# Notebook: an antibody Fv against a DUF2384 domain-containing protein from *Dyella solisilvae*

Target, DUF2384 domain-containing protein: MPHQNEFPSTDFARKARSPMADLDRVILAASEVALDRRKVMEWLEEPLAAFRGKTPLQLVAEGQADDLLAYIASVESGFVG

Starting antibody Fv, heavy chain (H:) and light chain (L:), each numbered sequentially: VH: QVQLVQSGAEVKKPGSSVKVSCKASGGTINDYKISWVRQAPGQGLEWMGWIVAILDLTNYAQKFQGRVIITADESSNTAYMELNSLKSEDTAVYYCAKGKLKYRGGVISLRFSDLDIWGQGTMVTVSS VL: DIVLTQTPLSLPVSLGDQASISCRSSQSLLYDPEIKPVHWYLQKPGQSPKLLIYKASNRASGVPDRFSGSGSGTDFTLKISRVEAEDLGVYFCSQDVLGLVITFGAGTKLELK

Predicted complex (target, then binder):
């Protein structure tokens, strides 16, 4: 993982992260599971039980995109039906 | 009728911090998505971030991450924007502005940030 | 990040003229094909910005019907059919991305010749 081999503090890496980049990463990951872009857009505002009813869009806004990406990877077949 | 009233002008030294308040009247802050937007003299508008107070949820523009803190206090019906480590380039009028929260499927929707009501602006001058 | 390019930056007019202001996004704004997340504001001299048009074509409350908005994809337009003195000021377009991020254009100053 080339981005994991940085020596700068994790605080700097988090501060440099863009909400747009996080959103793009989540949309890309969800799109690989679901072939319908409209379903991905609808899913972005569906509450997730795994995250206490928070939506994917709320999780991105909170800076939790990495956790959401891990979730997407773990539930591939059930994602965005 | 909803109004947003901001705190008064401030003069600051480089390296200090400023905290601007935005008090809502004619409505409750829990119904709004409050954005902070600044305008340097003779320049355009620059979005800094927003808060959805009822969700305790903030989002910041990447340029301001690590320097800006946006908060809200329901009991005083007031939102705040604090900008740290001030530089001369931070000299600007700072506006708060609101968008209406909508529900979709029983959940608050974050979509759309059209800003229908703006505060009067707070001039912050950063000089040596 | 998305860049919004407004043209022209300065638009000199005579009262009664038609005026047209363009806002072009560096990337498509169609994450949802039914959503046009471009909004227009007018900032008159010495005042806060005021919302004119939301979601590309909807007039905000109290906005005269001489203002109209249109567009899709990356290209959006604000038109004023007959410019009045109260319309002078700086016009900004903005784009939001699913409500997460807001970007503003640089502004178009509508001014008398």
């Amino acid at each position: 993982m080339p981005h994991q081999n940085e020596f700068p503090s994790t605080d700097f890496a988090r501060k440099a992260r863009s909400p747009m980049a996080d959103l793009d990463r989540v949309i890309l990951a969800a799109s690989e599971v679901a072939l319908d872009r409209r379903k991905v857009m609808e899913w972005l505002e569906e509450p997730l039980a795994a995250f206490r009813g928070k939506t994917p869009l709320q999780l991105v806004a909170e800076g939790q995109a990495d956790d959401l990406l891990a979730y997407i990877a773990s539930v591939e077949s059930g994602f965005v039906g | 009728q909803v109004q947003l009233v901001q705190s008064g002008a401030e003069v600051k030294k480089p390296g200090s911090s400023v905290k601007v308040s935005c008090k809502a009247s004619g409505g409750t802050i829990n119904d709004y998505k409050i954005s902070w937007v600044r305008q340097a003299p003779g320049q355009g508008l620059e979005w800094m971030g927003w808060i959805v107070a009822i969700l305790d949820l903030t989002n910041y523009a990447q340029k301001f991450q690590g320097r800006v803190i946006i908060t809200a206090d329901e009991s005083s019906n007031t939102a705040y924007m604090e900008l740290n480590s001030l530089k001369s380039e931070d000299t600007a009028v700072y506006y708060c502005a609101k968008g209406k929260l909508k529900y979709r499927g029983g959940v608050i929707s974050l979509r759309f940030s059209d800003l229908d009501i703006w505060g009067q602006g707070t001039m912050v001058t950063v000089s040596s | 990040d998305i860049v919004l390019t407004q043209t022209p930056l300065s638009l000199p007019v005579s009262l009664g003229d038609q005026a047209s202001i363009s806002c072009r996004s560096s990337q498509s704004l169609l994450y949802d094909p039914e959503i046009k997340p471009v909004h227009w504001y007018l900032q008159k001299p010495g005042q806060s910005p005021k919302l004119l048009i939301y979601k590309a074509s909807n007039r905000a409350s109290g906005v005269p019907d001489r203002f109209s908005g249109s567009g899709s994809g990356t290209d959006f337009t604000l038109k004023i059919s007959r410019v009045e003195a109260e319309d002078l000021g700086v016009y900004f377009c903005s784009q939001d991305v699913l409500g997460l991020v807001i970007t503003f254009g640089a502004g178009t100053k509508l001014e008398l010749k």

The structures below were computed, and so were the effects of the mutations, which were read from a prediction model's own judgment of the interface; nothing was measured.

## Round 1: H:serine 109 to lysine and H:leucine 110 to asparagine

Modeling suggested that, upon H:serine 109 to lysine and H:leucine 110 to asparagine, the binder lost much of its affinity for the target. The baseline stayed as the starting design.

Both residues sat in the third heavy-chain loop, CDR-H3. H:Ser109 had hydrogen-bonded to target Glu45. H:Leu110 had made a backbone hydrogen bond to the same glutamate and packed against target Leu57 and Gln58. With both mutations in place, the model could no longer settle on a reliable arrangement of the two proteins. Asparagine's polar side chain was probably a poor substitute for leucine beside Leu57, though the pair could not be separated.

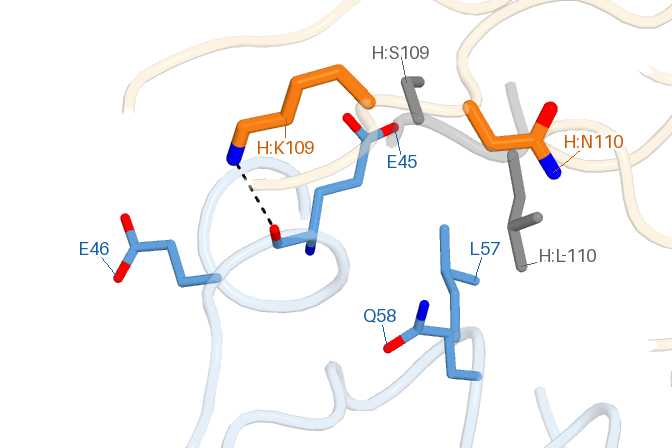
Close-up of H:serine 109 to lysine and H:leucine 110 to asparagine, with the old side chains gray, the new ones orange and target residues, including Glu45, Leu57 and Gln58, blue. These views use one predicted model apiece and draw its polar contacts as dashes; the text goes by what most predictions agree on, which may be fewer bonds.

## Round 2: H:arginine 111 to tyrosine and L:leucine 98 to arginine

Variant H:arginine 111 to tyrosine with L:leucine 98 to arginine, scored against the target: a large predicted loss in affinity. The baseline was unchanged.

H:Arg111, in CDR-H3, had formed a salt bridge with target Glu45, and its side chain had hydrogen-bonded to the backbone of target Met41. L:Leu98, in the third light-chain loop, CDR-L3, had packed against target Leu23, Met41 and Leu57. The double variant gave no dependable binding pose. The mutations removed a positive charge facing an acid and placed another among hydrophobic residues, a plausible reason for the loss, but their shares remained unknown.

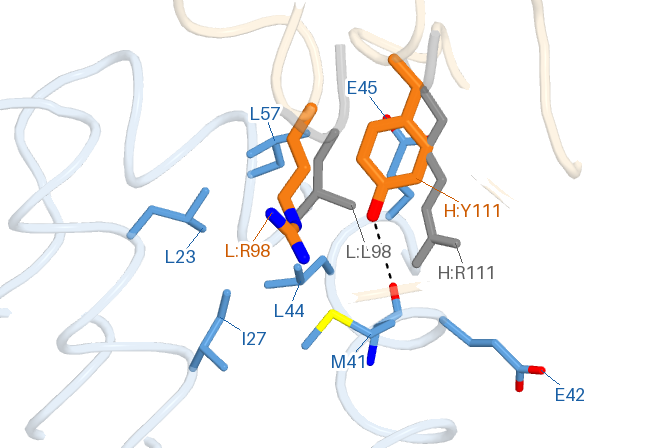
Close-up of H:arginine 111 to tyrosine and L:leucine 98 to arginine, with target residues including Leu23, Met41, Glu45 and Leu57.

## Round 3: H:valine 107 to phenylalanine and H:serine 109 to asparagine

Annotation for H:valine 107 to phenylalanine with H:serine 109 to asparagine: strongly affinity-reducing, as predicted. Neither mutation was carried forward.

H:Val107, in CDR-H3, had packed against target Pro47, while H:Ser109 again brought its hydrogen bond to target Glu45. Asparagine can also hydrogen-bond, yet the modelled complex lost its definition. Both new side chains were larger than the old ones, so crowding was a reasonable suspicion. No contacts in the new variant were trustworthy enough to test it.

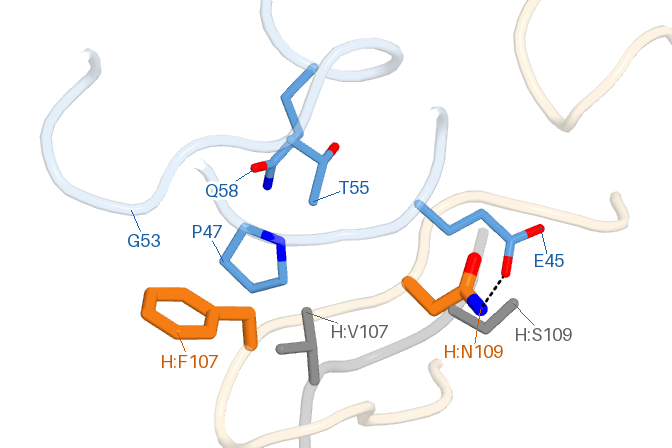
Close-up of H:valine 107 to phenylalanine and H:serine 109 to asparagine, with target residues including Glu45, Pro47 and Gln58.

## Round 4: H:leucine 55 to tyrosine and L:leucine 100 to tyrosine

Binding outlook for H:leucine 55 to tyrosine with L:leucine 100 to tyrosine: likely strongly negative. The baseline held.

H:Leu55, in the second heavy-chain loop, CDR-H2, had only grazed target Gln58. L:Leu100, in CDR-L3, had been far more involved, packing against target Leu23, Leu57 and Ala61. The variant's placement on the target was too uncertain to interpret. Tyrosine's bulk and its polar hydroxyl may have fitted poorly where L:Leu100 met that hydrophobic surface, but the companion mutation kept this from being a clean test.

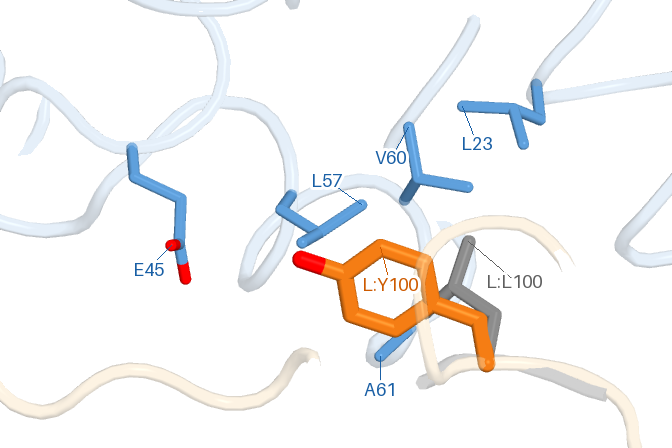
Close-up of L:leucine 100 to tyrosine, laid onto the earlier design's pose, with target residues including Leu23, Leu57, Val60 and Ala61.

## Round 5: H:asparagine 59 to glutamine and H:leucine 110 to tyrosine

Modeling suggested that, upon H:asparagine 59 to glutamine and H:leucine 110 to tyrosine, the binder lost much of its affinity for the target. The starting design remained the baseline.

H:Asn59, in CDR-H2, had packed against target Ala61. H:Leu110 had packed against target Leu57 and Gln58 and bonded through its backbone to Glu45. Once more the computed complex was unreliable. Glutamine kept asparagine's amide but was longer, and tyrosine was aromatic and bulkier than leucine, so a problem of size was possible at either site. Nothing in the result divided the blame.

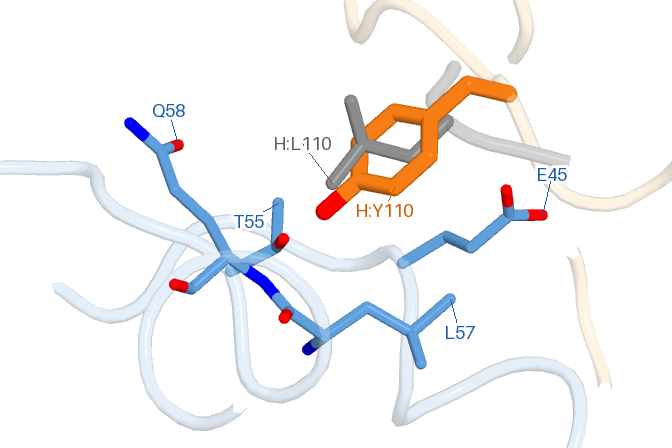
Close-up of H:leucine 110 to tyrosine, with target residues Glu45, Thr55, Leu57 and Gln58.

## Round 6: H:leucine 57 to arginine and L:valine 97 to methionine

Variant H:leucine 57 to arginine with L:valine 97 to methionine, scored against the target: a large predicted loss in affinity. Both mutations were set aside.

H:Leu57, in CDR-H2, had packed against target Gln58, Ala61 and Glu62. L:Val97, in CDR-L3, had packed against target Met20. The new arginine had an acid nearby in Glu62, but that possible attraction did not yield a trustworthy pose. Giving up a compact hydrophobic side chain for a long charged one may have cost more than it offered. Methionine, still hydrophobic, was the milder change on paper, though it was not tested alone.

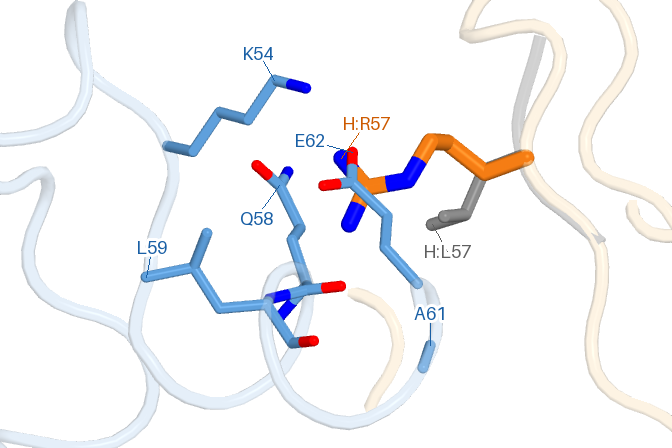
Close-up of H:leucine 57 to arginine, laid onto the earlier design's pose, with target residues including Gln58, Ala61 and Glu62.

## Round 7: H:arginine 104 to proline and L:valine 97 to alanine

Annotation for H:arginine 104 to proline with L:valine 97 to alanine: strongly affinity-reducing, as predicted. The baseline did not move.

H:Arg104, in CDR-H3, had made only slight contact with target Glu42 and Glu45. L:Val97 had packed against target Met20. The interface could not be modelled with confidence after the change. Proline removed a positive charge near two acids, and alanine left less hydrophobic surface for Met20; either could have contributed.

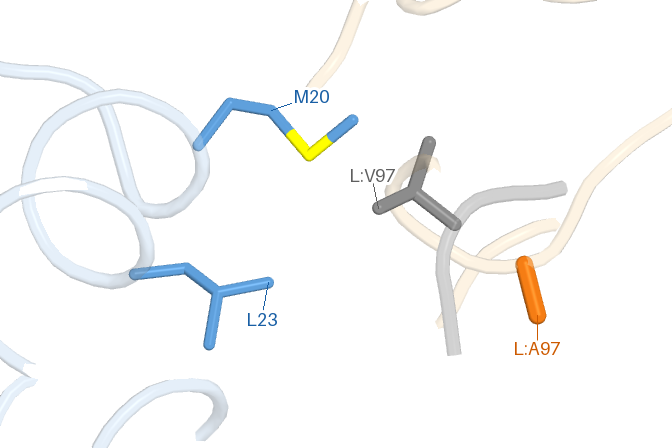
Close-up of L:valine 97 to alanine, with target residues Met20 and Leu23.

## Round 8: H:glycine 99 to aspartate and H:tyrosine 103 to lysine

Binding outlook for H:glycine 99 to aspartate with H:tyrosine 103 to lysine: likely positive. This variant became the new baseline, and both mutations were carried forward.

Both positions lay in CDR-H3, and neither held a lasting contact with the target before or after. The modelled changes were elsewhere: L:Leu100 gained packing against target Pro19, while L:Leu98 lost Leu23 and L:Val101 lost Met20. That mixed exchange did not explain the predicted improvement. An indirect effect on the loop was possible, but the contacts did not show one.

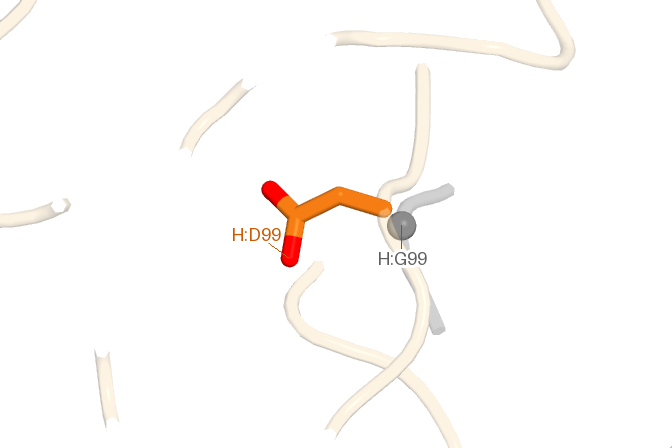
Close-up of H:glycine 99 to aspartate, where no target residue is close enough to be drawn.

## Round 9: H:leucine 115 to aspartate and L:aspartate 32 to serine

Modeling suggested that, upon H:leucine 115 to aspartate and L:aspartate 32 to serine, the binder lost affinity for the target. The round 8 design stayed as the baseline.

H:Leu115, in CDR-H3, touched nothing on the target in either form. L:Asp32, in the first light-chain loop, CDR-L1, had formed a salt bridge with target Arg38; the serine only brushed Arg37 and Met41. Losing that charge pairing was a likely contributor. Packing also disappeared in the heavy chain, between H:Leu57 and target Gln58, H:Asn59 and Ala61, and H:Gln62 and Ala16.

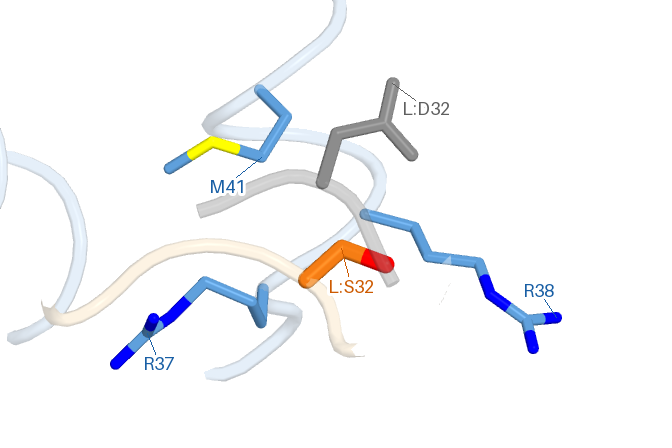
Close-up of L:aspartate 32 to serine, with target residues Arg37, Arg38 and Met41.

## Round 10: H:arginine 104 to serine and L:aspartate 32 to serine

Variant H:arginine 104 to serine with L:aspartate 32 to serine, scored against the target: a predicted loss in affinity. The baseline was kept.

In the baseline, H:Arg104 had a salt bridge with target Glu45, and L:Asp32 had one with target Arg38. Neither serine kept a steady contact. L:Val101 regained packing against target Met20, but this evidently did not compensate in the model. Serine is small and uncharged, so the loss of two charge pairs was the simplest inference, without showing which mattered more.

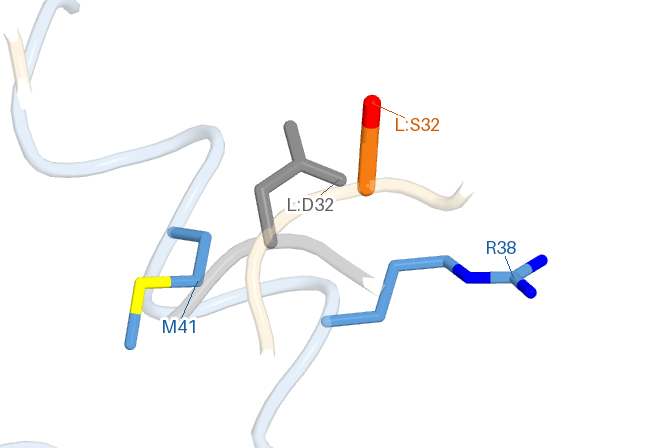
Close-up of L:aspartate 32 to serine, with target residues Arg38 and Met41.

## Round 11: H:leucine 110 to asparagine and L:leucine 100 to tryptophan

Annotation for H:leucine 110 to asparagine with L:leucine 100 to tryptophan: strongly affinity-reducing, as predicted. Neither mutation entered the baseline.

H:Leu110 still packed against target Leu57 and Gln58 in the baseline, with its backbone bonded to Glu45. L:Leu100 packed against target Pro19, Leu23, Leu57, Val60 and Ala61. The double variant left the model without a convincing complex. Tryptophan is hydrophobic but much larger than leucine, so lack of room was a fair guess at L:100, while asparagine again brought polarity to H:110.

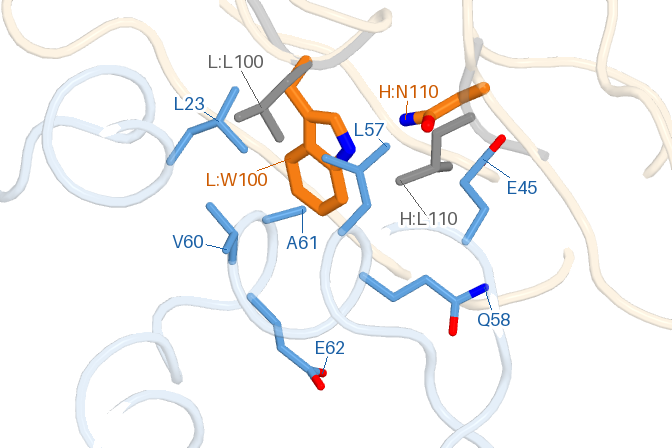
Close-up of H:leucine 110 to asparagine and L:leucine 100 to tryptophan, laid onto the earlier design's pose, with target residues including Leu23, Glu45, Leu57 and Ala61.

## Round 12: H:leucine 115 to aspartate and L:isoleucine 35 to tyrosine

Binding outlook for H:leucine 115 to aspartate with L:isoleucine 35 to tyrosine: likely strongly positive. The variant became the new baseline, adding both mutations to those from round 8.

Neither H:115 in CDR-H3 nor L:35 in CDR-L1 steadily touched the target, before or after. L:Tyr31 gained packing against target Arg37, while H:Leu110 lost its backbone hydrogen bond to Glu45 and its packing on Gln58. These shifts did not account for so large a predicted gain. H:leucine 115 to aspartate had appeared in the losing pair of round 9, so its effect could not be judged apart from its partners.

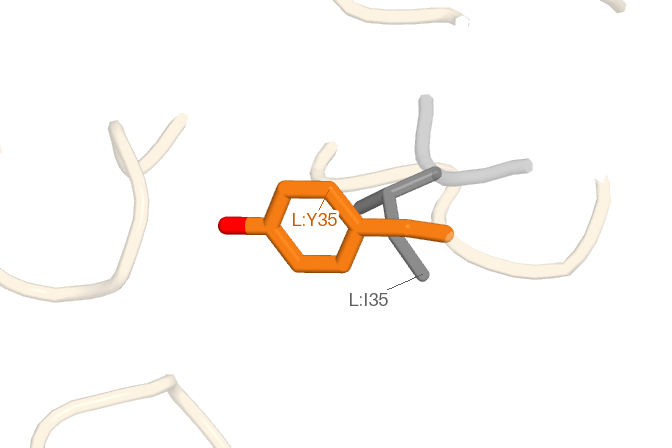
Close-up of L:isoleucine 35 to tyrosine, where no target residue is close enough to be drawn.

## Round 13: H:leucine 57 to aspartate and L:aspartate 32 to tyrosine

Modeling suggested that, upon H:leucine 57 to aspartate and L:aspartate 32 to tyrosine, the binder lost much of its affinity for the target. The round 12 design remained the baseline.

H:Leu57 had packed against target Gln58, Ala61 and Glu62. L:Asp32 now made only slight contact with target Arg38, not the earlier salt bridge. No stable picture of the variant's interface emerged. Aspartate replaced a hydrophobic side chain with a charged one, beside an acid of like charge, which made H:57 a plausible source of trouble but not a proven one.

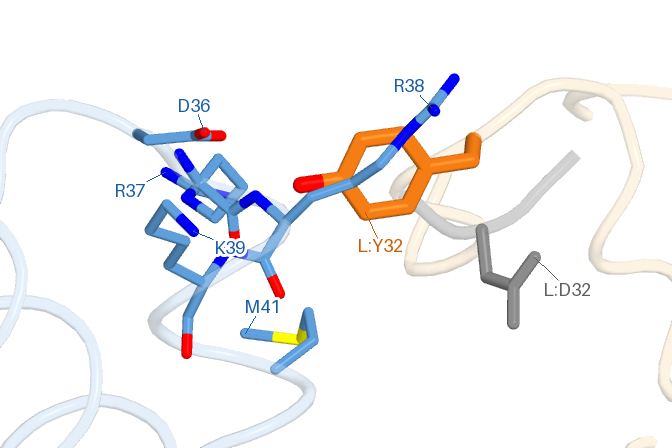
Close-up of L:aspartate 32 to tyrosine, laid onto the earlier design's pose, with target residues including Arg37, Arg38 and Met41.

## Round 14: H:leucine 57 to asparagine and L:leucine 98 to arginine

Variant H:leucine 57 to asparagine with L:leucine 98 to arginine, scored against the target: a large predicted loss in affinity. The baseline stood.

H:Leu57 had kept its packing against target Gln58, Ala61 and Glu62, and L:Leu98 had packed against target Met41 and Leu57. The modelled binding mode became unreliable. Both mutations exchanged hydrophobic side chains for polar or charged ones, a likely mismatch with these surfaces. Asparagine carried no charge, so repulsion from Glu62 was not needed to explain trouble at H:57.

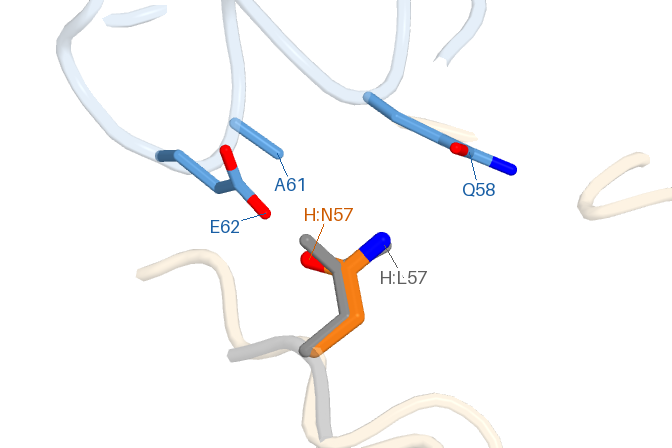
Close-up of H:leucine 57 to asparagine, laid onto the earlier design's pose, with target residues Gln58, Ala61 and Glu62.

## Round 15: H:serine 109 to aspartate and L:leucine 98 to tyrosine

Annotation for H:serine 109 to aspartate with L:leucine 98 to tyrosine: strongly affinity-reducing, as predicted. The baseline was retained.

H:Ser109 had hydrogen-bonded to target Glu45, and L:Leu98 had packed against target Met41 and Leu57. The variant's pose could not be trusted. Aspartate put a negative charge near Glu45, so repulsion may have contributed. It could not be the whole story at H:109, since pairs containing lysine or asparagine there had also failed.

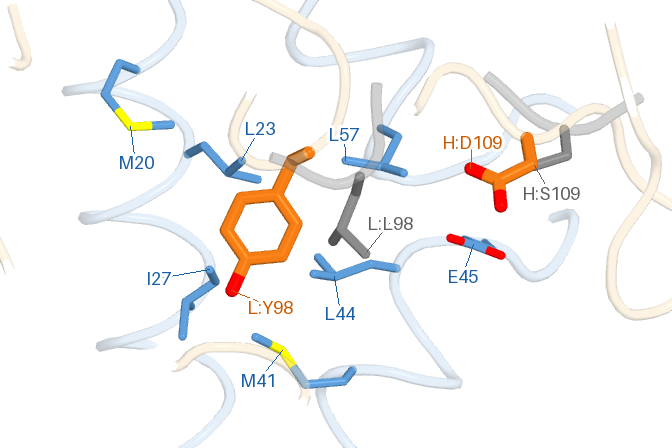
Close-up of H:serine 109 to aspartate and L:leucine 98 to tyrosine, with target residues including Met41, Leu44, Glu45 and Leu57.

## Round 16: H:threonine 58 to tyrosine and L:proline 33 to aspartate

Binding outlook for H:threonine 58 to tyrosine with L:proline 33 to aspartate: likely negative. The mutations were not carried forward.

H:Thr58, in CDR-H2, had touched target Ala61 only lightly, and the tyrosine did no more. L:Pro33, in CDR-L1, had grazed target Arg38; aspartate lost even that, despite a charge that could in principle have attracted arginine. These small changes did not clearly explain the predicted loss.

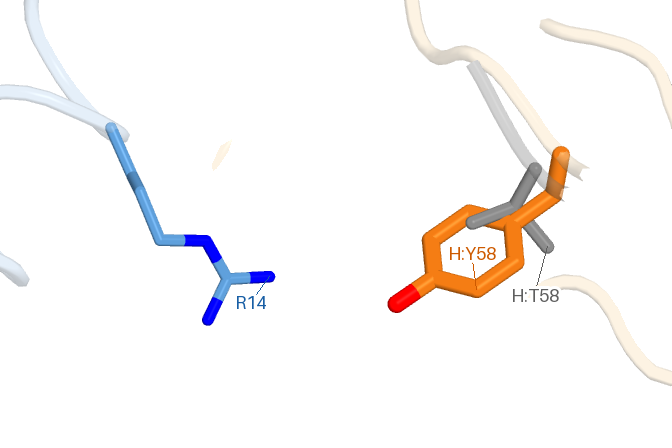
Close-up of H:threonine 58 to tyrosine, with target residue Arg14.

## The final design

The best design was the round 12 baseline, carrying H:glycine 99 to aspartate, H:tyrosine 103 to lysine, H:leucine 115 to aspartate and L:isoleucine 35 to tyrosine. It was predicted to bind far better than the starting design.

Final design, heavy and light chains: VH: QVQLVQSGAEVKKPGSSVKVSCKASGGTINDYKISWVRQAPGQGLEWMGWIVAILDLTNYAQKFQGRVIITADESSNTAYMELNSLKSEDTAVYYCAKDKLKKRGGVISLRFSDDDIWGQGTMVTVSS VL: DIVLTQTPLSLPVSLGDQASISCRSSQSLLYDPEYKPVHWYLQKPGQSPKLLIYKASNRASGVPDRFSGSGSGTDFTLKISRVEAEDLGVYFCSQDVLGLVITFGAGTKLELK

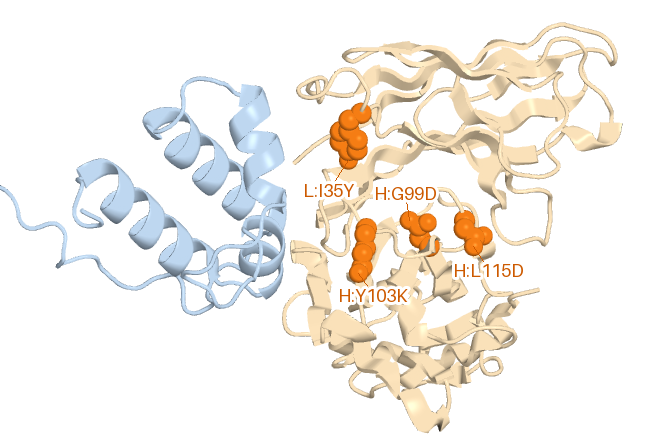
The whole final complex, with the target pale blue, the binder pale orange and the side chains that differ from the start shown as orange spheres.

## What this target wants from a binder

The predictions favored hydrophobic side chains of moderate size over the target's hydrophobic surface. H:Leu57 met Ala61 and the flanks of Gln58 and Glu62; arginine, aspartate and asparagine there all belonged to failed pairs. L:Leu98 met Met41 and Leu57, and L:Leu100 met Pro19, Leu23, Val60 and Ala61. Arginine or tyrosine at L:98, and tyrosine or tryptophan at L:100, are best avoided on this evidence. The valines at H:107 and L:97 also look worth keeping, near Pro47 and Met20 respectively.

Target Glu45 called for positive charge and a modest hydrogen-bonding partner. In the final model, H:Arg104 and H:Arg111 formed salt bridges with it, and H:Ser109 supplied a hydrogen bond. No replacement tried at these three positions helped, though each was tested with a partner. H:Leu110 deserves similar caution, but its contacts with Glu45 and Gln58 faded in the best design, so they were not essential to the predicted gain.

At the target's arginines, L:Tyr31 both packed against and hydrogen-bonded to Arg37. An acid at L:32 could pair with Arg38, but that bridge was absent from the final model, so its value remains uncertain.

Finally, the improvements came from positions without steady target contact. The predictions favor preserving the contacting side chains and exploring the loop residues behind them, testing mutations singly where possible, because every round here changed two at once.